The target is the bacterial ribosomal subunit interface protein.

Target sequence: MIIQVNTDSSIENDDSLTAHVESVVEKALGRFSEKITRVEVHLHDENAHKPGDHDKRCVLEVRLAGLQPQAVTEHADTAHKSIAGACDKMKSLLDSLLGRLNKH

Starting nanobody, numbered sequentially along the chain: EVQLVESGGGVVQPGRSLRLSCAASGFSLRDYYMHWVRQAPGKGLEWIGNIGPLGNTYYNPSLKSLVTISRDDSTNTLYLQMNSLRAEDTAIYYCARSLLQIGLDFDEAGFDYWGKGTLVTVSS

The two are predicted to dock like this:
């Protein structure tokens, strides 16, 4: 699966952040890799202009083979926490969605 | 407490335009899929379209040329712009929220919150 990281101008998108996002996404969603064609991670600082602010927003969009894309949103006090929370939400969503398609 | 309140309905002449509003409280609109759905007299629900967390819009193909969905994050308000209105556009218009991307083949249970609706009557 392809992993794309997007940030707004208020969040530094360096190699360390990109590597972290790729690691967390692979750990959380790797078992769905046969269905996932692309993961887009969008990071925003909701309280820009105040460094150390406590509202980072992560939108995680997953593109699925043969299905419509799905997106989840997580807010947290750091970008790392928002990414982790969004991945947990997406894992639960995909478990439920793909479980229904198989048997429910 | 999550609430969705539609407004802007009323009587409008054929060929005119109308913009409906949906004021949301208890949540941020941009964190969810937000939809417009309508019900004409004596008919079932018809999905109009939605806007998702990334700002992408999707529309019912039969309505695509007539409608535009937008939102204003600063006022937490969802909009439906309707153009070139016809008598068949007479309906109750609802805004609704979902966690999943859903569209034309929607299940009503896929929407976790609904507004009470606003009536649009297209009449000369």
């Amino acid at each position: 699966m392809i992993i794309q990281v997007n940030t707004d101008s208020s969040i530094e998108n360096d190699d360390s952040l990109t590597a972290h996002v790729e690691s967390v996404v692979e750990k959380a969603l790797g078992r769905f890799s046969e269905k996932i064609t692309r993961v887009e991670v969008h990071l925003h600082d909701e309280n820009a202009h105040k460094p150390g602010d406590h509202d980072k927003r992560c939108v995680l969009e997953v593109r699925l083979a043969g299905l419509q894309p799905q997106a989840v949103t997580e807010h947290a006090d750091t970008a790392h926490k928002s990414i982790a929370g969004a991945c947990d939400k997406m894992k639960s969503l995909l478990d439920s969605l793909l479980g229904r398609l198989n048997k429910h | 407490e999550v609430q969705l309140v539609e407004s802007g309905g009323g009587v409008v002449q054929p060929g005119r335009s109308l913009r409906l509003s949906c004021a949301a409280s208890g949540f941020s609109l941009r964190d969810y899929y937000m939809h417009w759905v309508r019900q004409a007299p004596g008919k079932g629900l018809e999905w109009i379209g939605n806007i998702g967390p990334l700002g992408n819009t999707y529309y019912n193909p039969s309505l695509k040329s007539l409608v535009t969905i937008s939102r204003d994050d600063s006022t937490n308000t969802l909009y439906l712009q309707m153009n070139s209105l016809r008598a068949e556009d007479t309906a109750i218009y609802y805004c609704a929220r979902s966690l999943l991307q859903i569209g034309l083949d929607f299940d009503e249970a896929g929407f976790d919150y609904w507004g009470k609706g606003t009536l649009v009557t297209v009449s000369s």

Every structure here is modeled, and every effect on binding is a prediction rather than a measurement.

The first mutant combines p.Asp31Leu in CDR1 with p.Gln101His in CDR3, and the predicted effect on binding is severely detrimental. In the starting design, Asp31 forms a salt bridge with target Arg57, hydrogen bonds to target His75 and rests against target Thr73. Gln101 lies against target Gln68 and makes a backbone hydrogen bond to target Gln70. The mutant cannot be placed reliably on the target. Losing the aspartate's charge is a plausible cause, though either substitution could contribute. The starting design remains the parent sequence.

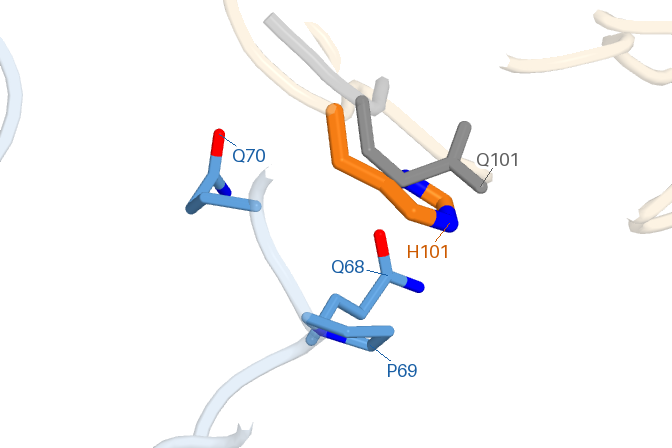
The p.Gln101His substitution near target Gln68, Pro69 and Gln70, with the old side chain in gray, the new one in orange and target residues in blue. In every panel, a dashed line is a polar contact in that particular model; the text goes by what most predictions agree on, which may be fewer bonds.

If p.Ala109Asp and p.Gly110Leu are applied to CDR3, binding is predicted to go up. Neither original residue keeps a steady contact with the target, and Asp109 has none in this model either. Leu110, however, settles against Arg100 on a target helix. Arginine's hydrocarbon stem offers a surface that leucine can cover and glycine cannot, which may explain the gain. Both substitutions enter the parent sequence.

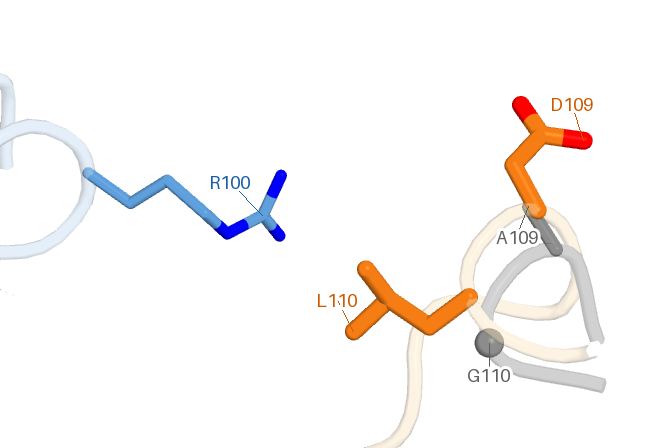
The p.Gly110Leu and p.Ala109Asp substitutions beside target Arg100.

Pairing p.Tyr33Asn in CDR1 with p.Leu99Ile in CDR3 is worth a look, because it impairs predicted binding. Asn33 keeps tyrosine's hydrogen bond to the backbone of target Ala71, and Ile99 sits against target Leu93, which leucine only grazed. Elsewhere, the binder gains contacts with target His75, Glu61 and Pro69, while its Gln101 leaves target Gln68. These contacts do not readily explain the decline, and the pair is dropped.

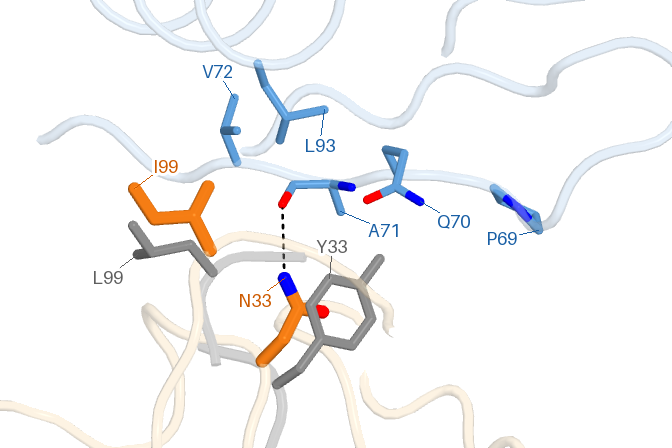
The p.Tyr33Asn and p.Leu99Ile substitutions with target Pro69, Gln70, Ala71, Val72 and Leu93.

The effect of p.Asp31Glu alone on computed binding is strongly detrimental. Asp31 engages Arg57, Thr73 and His75 on the target's strands, whereas the glutamate version yields no trustworthy bound arrangement. The charge is unchanged and the side chain is just one methylene longer, so this site appears to need its carboxylate at a particular distance from the backbone. Asp31 stays.

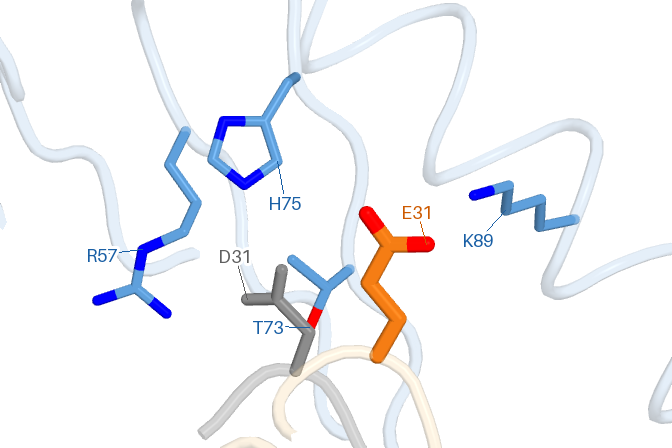
The p.Asp31Glu substitution among target Arg57, Thr73, His75 and Lys89.

With p.Asn56Asp in CDR2 and p.Gln101Asn in CDR3, binding is expected to rise. The shorter Asn101 gives up glutamine's packing against target Gln68, keeps the backbone hydrogen bond to target Gln70 and adds a hydrogen bond to the backbone of target Pro69. Binder Tyr58 now covers target Gln68. Asp56 puts a negative charge near target Glu61, which Asn56 only brushed. That looks unhelpful, making Asn101 the likelier source of the gain, but both are carried forward.

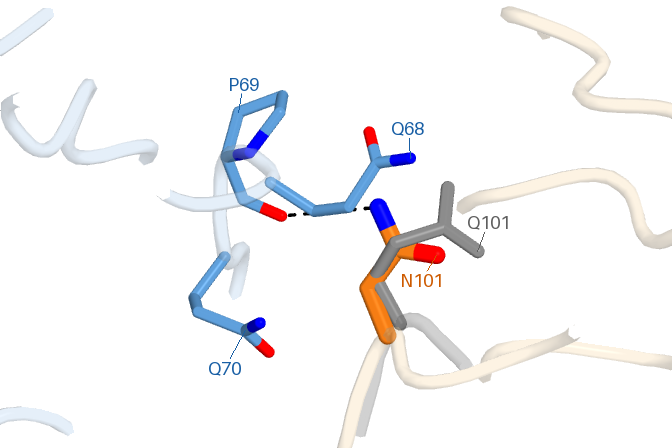
The p.Gln101Asn substitution next to target Gln68, Pro69 and Gln70.

The CDR3 pair p.Leu99Ile and p.Ile102Val deserves a look, because it hardly moves predicted binding. Either side chain at binder position 99 only skims target Gln70, Ala71 and Leu93. The smaller Val102 loses isoleucine's contact with target Leu97, suggesting that this contact is worth little by itself. The parent sequence is unchanged.

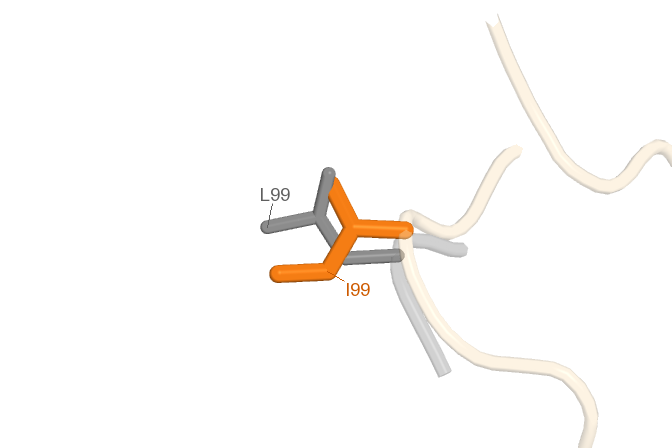
The p.Leu99Ile substitution, with no target residue close enough to be drawn.

The effect of p.Asn101Gln and p.Asp109Ala, which restore two starting residues, is unfavorable for modeled binding. Gln101 returns to target Gln68, binder Tyr58 loses its contact there, and the hydrogen bond to target Pro69 disappears. In the current parent sequence, Asp109 forms a salt bridge with target Arg100, which alanine cannot replace. Either polar loss could matter, and Asn101 and Asp109 both stay.

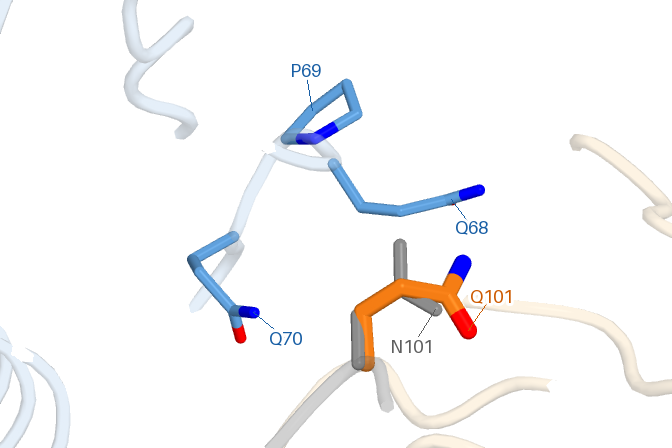
The p.Asn101Gln substitution alongside target Gln68, Pro69 and Gln70.

If p.Pro53His is introduced into CDR2, predicted binding goes up. Proline simply rests on target Ala71. Histidine lies against target Ala71 and Val72, hydrogen bonds to target Thr73 and the Ala71 backbone, and makes a backbone hydrogen bond to target Arg57. A compact ring that can both donate and accept hydrogen bonds seems well suited to these strands, where small hydrophobic side chains sit beside polar groups. His53 joins the parent sequence.

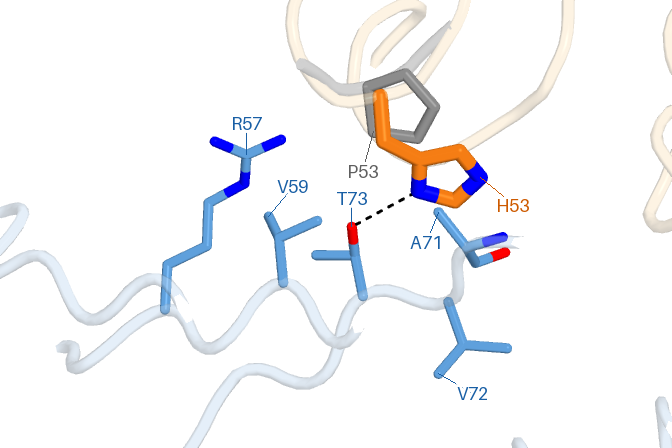
The p.Pro53His substitution with target Arg57, Val59, Ala71, Val72 and Thr73.

The CDR3 substitution p.Leu100Ala is of interest because it leaves computed binding about where it was. Binder Leu100 nestles against Leu93 and Leu97 on the target helix, while alanine makes only glancing contact with target Gln70 and Leu93. Removing hydrophobic packing usually has a cost, so the contacts do not explain this tolerance. The parent sequence keeps its leucine.

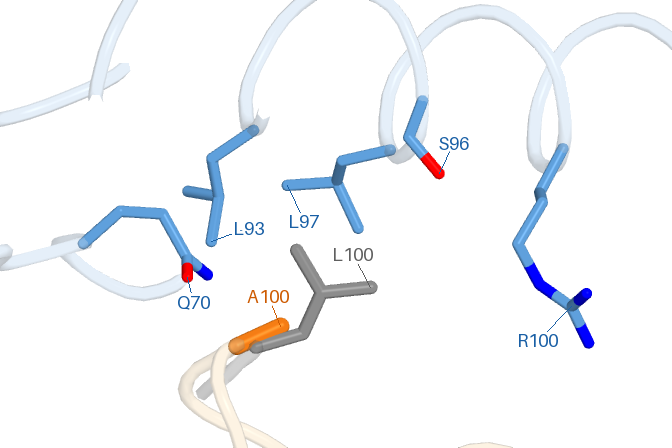
The p.Leu100Ala substitution near target Gln70, Leu93, Ser96, Leu97 and Arg100.

Together, p.Leu54Phe in CDR2 and p.Ile102Tyr in CDR3 have a detrimental effect on predicted binding. Phe54 retains leucine's contacts with target His42 and Val59 and also reaches target Glu61. Tyr102 meets target Leu101, where isoleucine met target Leu97. Meanwhile, binder His53 loses its backbone hydrogen bond to target Arg57, and binder Leu100 comes off target Leu97. The larger rings may be nudging their neighbors out of place, and neither is kept.

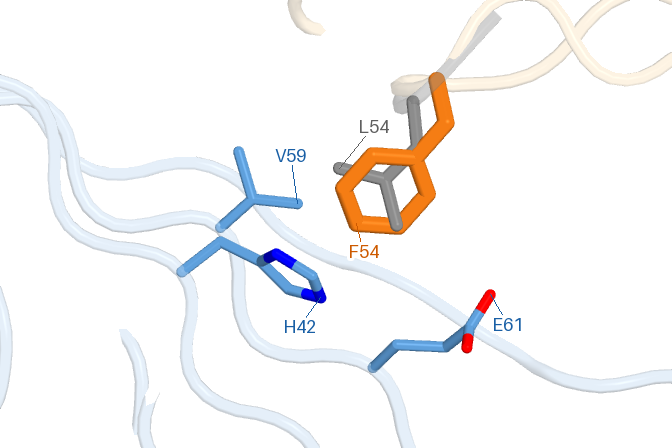
The p.Leu54Phe substitution beside target His42, Val59 and Glu61.

Apply p.Tyr33Ile to the binder, and binding is expected to go down. Tyr33 hydrogen bonds to the backbone of target Ala71, but isoleucine is shorter and nonpolar and finds no lasting contact. Binder His53 also loses its bond to target Arg57, and binder Leu110 leaves target Arg100. New packing against target Pro69 and Gln68 apparently fails to compensate, so Tyr33 stays.

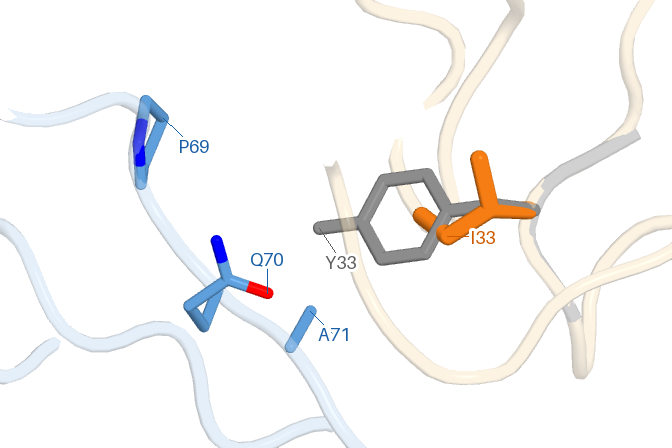
The p.Tyr33Ile substitution near target Pro69, Gln70 and Ala71.

In CDR3, p.Asp107Gln merits a look because it makes little difference to modeled binding. Aspartate only brushes target Arg100, while glutamine forms a hydrogen bond with it. One reading is that the new bond merely offsets the loss of a negative charge near the arginine. The substitution is not carried forward.

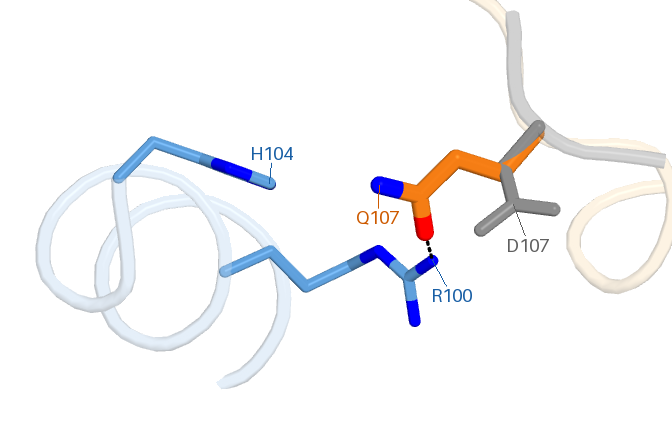
The p.Asp107Gln substitution with target Arg100 and His104.

The effect of p.Leu54Val with p.Asn101Trp on predicted binding is heavily detrimental. Valine scarcely reaches target His42 and Val59, where leucine was well seated. Trp101 leans on target Gln68 and keeps the backbone hydrogen bond to target Gln70, but loses asparagine's bond to target Pro69. Too little reach at one site and too much bulk at the other could both contribute. The parent sequence stands.

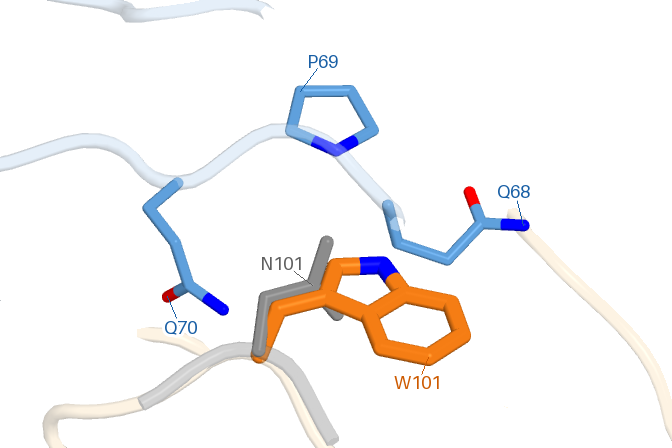
The p.Asn101Trp substitution beside target Gln68, Pro69 and Gln70.

If p.Leu54Phe is combined with p.Asp109Met, computed binding falls. Uncharged methionine loses the salt bridge to target Arg100 and makes no stable contact in its place. Phe54 again adds target Glu61 to leucine's contacts, and binder His53 again loses its backbone hydrogen bond to target Arg57. That repetition suggests phenylalanine disturbs CDR2, although its cost cannot be separated from the lost charge. Both substitutions are set aside.

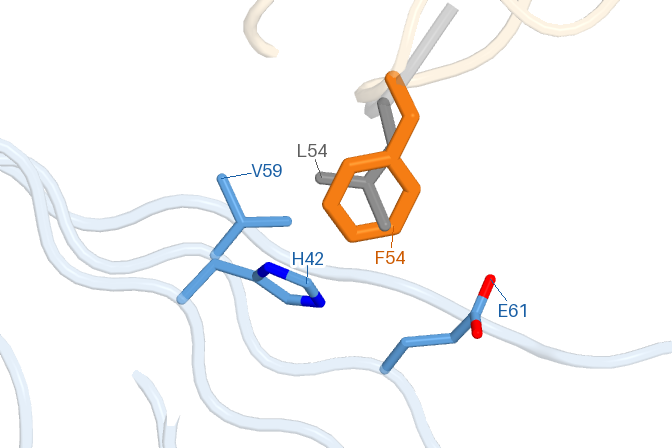
The p.Leu54Phe substitution in this mutant, with target His42, Val59 and Glu61.

The single substitution p.His53Tyr is worth examining, because it sharply impairs predicted binding. Histidine engages target Arg57, Ala71, Val72 and Thr73, while the tyrosine mutant has no dependable modeled position on the target. An aromatic ring alone is evidently insufficient. Tyrosine is probably too long, or presents its polar group in the wrong place. His53 remains.

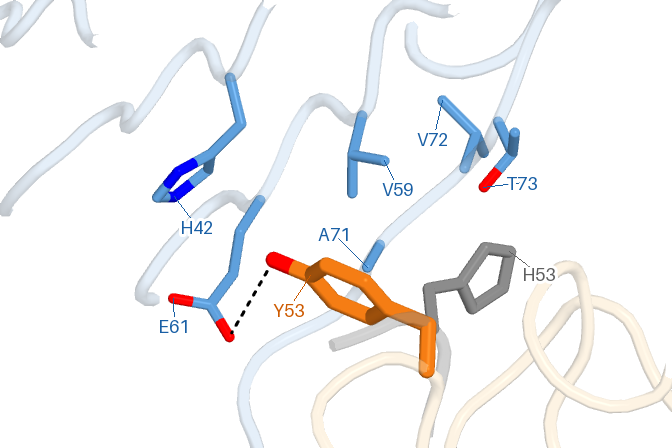
The p.His53Tyr substitution among target His42, Val59, Glu61, Ala71, Val72 and Thr73.

The joint effect of p.Tyr33Ile and p.Leu100Met on modeled binding is strongly unfavorable. Ile33 again loses the hydrogen bond to the backbone of target Ala71. Met100 keeps leucine's contacts with target Leu93 and Leu97 and adds target Ser96, while binder Asn101 gains packing and a hydrogen bond with target Gln68. The drop is larger than with p.Tyr33Ile alone, hinting at a cost from methionine that these contacts do not reveal. Neither is adopted.

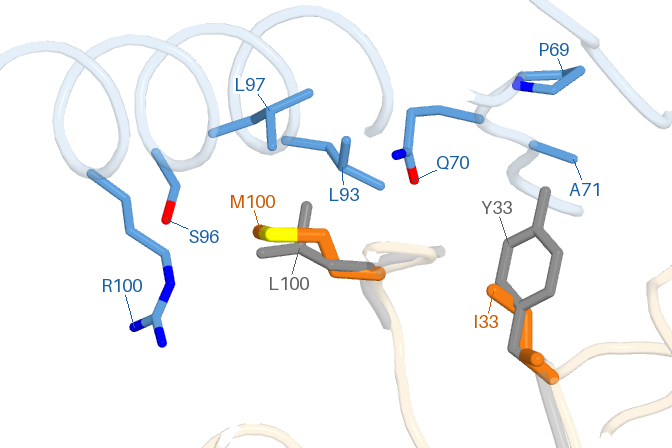
The p.Leu100Met and p.Tyr33Ile substitutions with target Pro69, Gln70, Ala71, Leu93, Ser96, Leu97 and Arg100.

When p.His53Pro and p.Asp109Ala restore the starting residues at those positions, binding is predicted to go down. Proline touches target Val59 and Ala71 but makes none of histidine's hydrogen bonds. Target Arg100 loses both its salt bridge with binder Asp109 and its contact with binder Leu110. The result fits the earlier benefit of His53, though it does not isolate the role of Asp109. The parent sequence is retained.

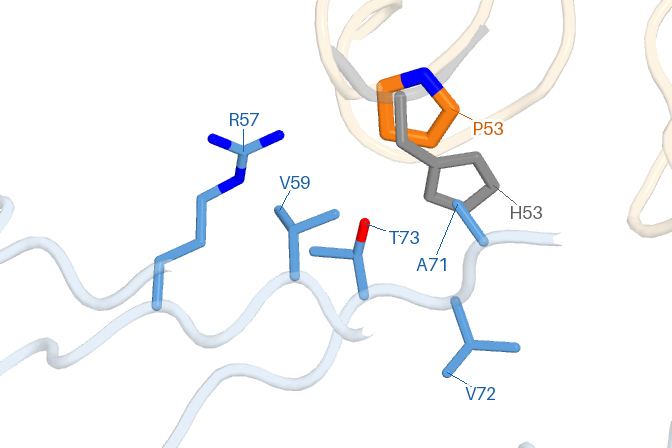
The p.His53Pro substitution near target Arg57, Val59, Ala71, Val72 and Thr73.

The best design overall carries p.Pro53His, p.Asn56Asp, p.Gln101Asn, p.Ala109Asp and p.Gly110Leu. It is predicted to bind far better than the starting nanobody, and its interface is modeled with confidence.

Final sequence: EVQLVESGGGVVQPGRSLRLSCAASGFSLRDYYMHWVRQAPGKGLEWIGNIGHLGDTYYNPSLKSLVTISRDDSTNTLYLQMNSLRAEDTAIYYCARSLLNIGLDFDEDLFDYWGKGTLVTVSS

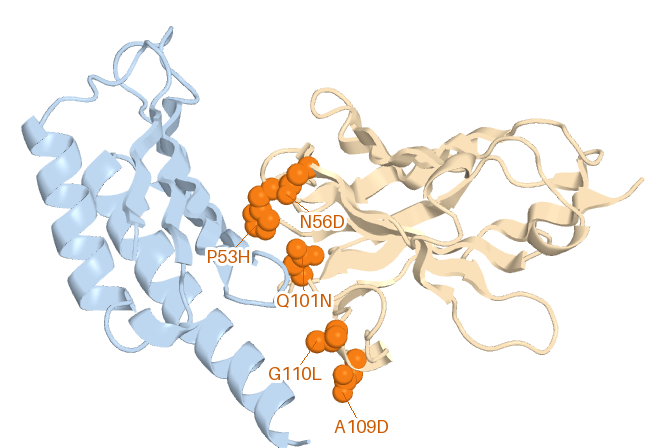
The whole final complex, with the target in pale blue, the binder in pale orange and side chains that differ from the start as orange spheres.

Against this target's strands, the predictions favor precisely sized polar side chains. Binder Asp31 supplies a short acid for target Arg57 and His75, Tyr33 reaches the backbone of target Ala71, and His53 combines packing with hydrogen bonds around target Ala71 to Thr73. Single substitutions support all three choices. Binder Arg30 pairs with target Glu46 and contacts target Arg57, but is never varied.

The other preferences rest on paired substitutions and are less certain. The models favor a medium-sized hydrophobe, leucine, at binder position 54 against target His42 and Val59, and a short amide, asparagine, at 101 for the target backbone around Pro69. An acid at binder position 109 and a leucine at 110 appear to suit the charge and the stem of target Arg100. Binder Asp56 has no demonstrated benefit of its own, and the binder's Leu100, Ile102 and Asp107 each tolerate a replacement with little predicted change.

The predictions argue against lengthening the acid at binder position 31, replacing Tyr33 with isoleucine or swapping His53 for tyrosine. More tentatively, they disfavor removing the charge at 31 or 109, resizing Leu54 and putting rings at 101. Extra contacts alone are a poor guide, since several mutants gain them and are still predicted to bind less well.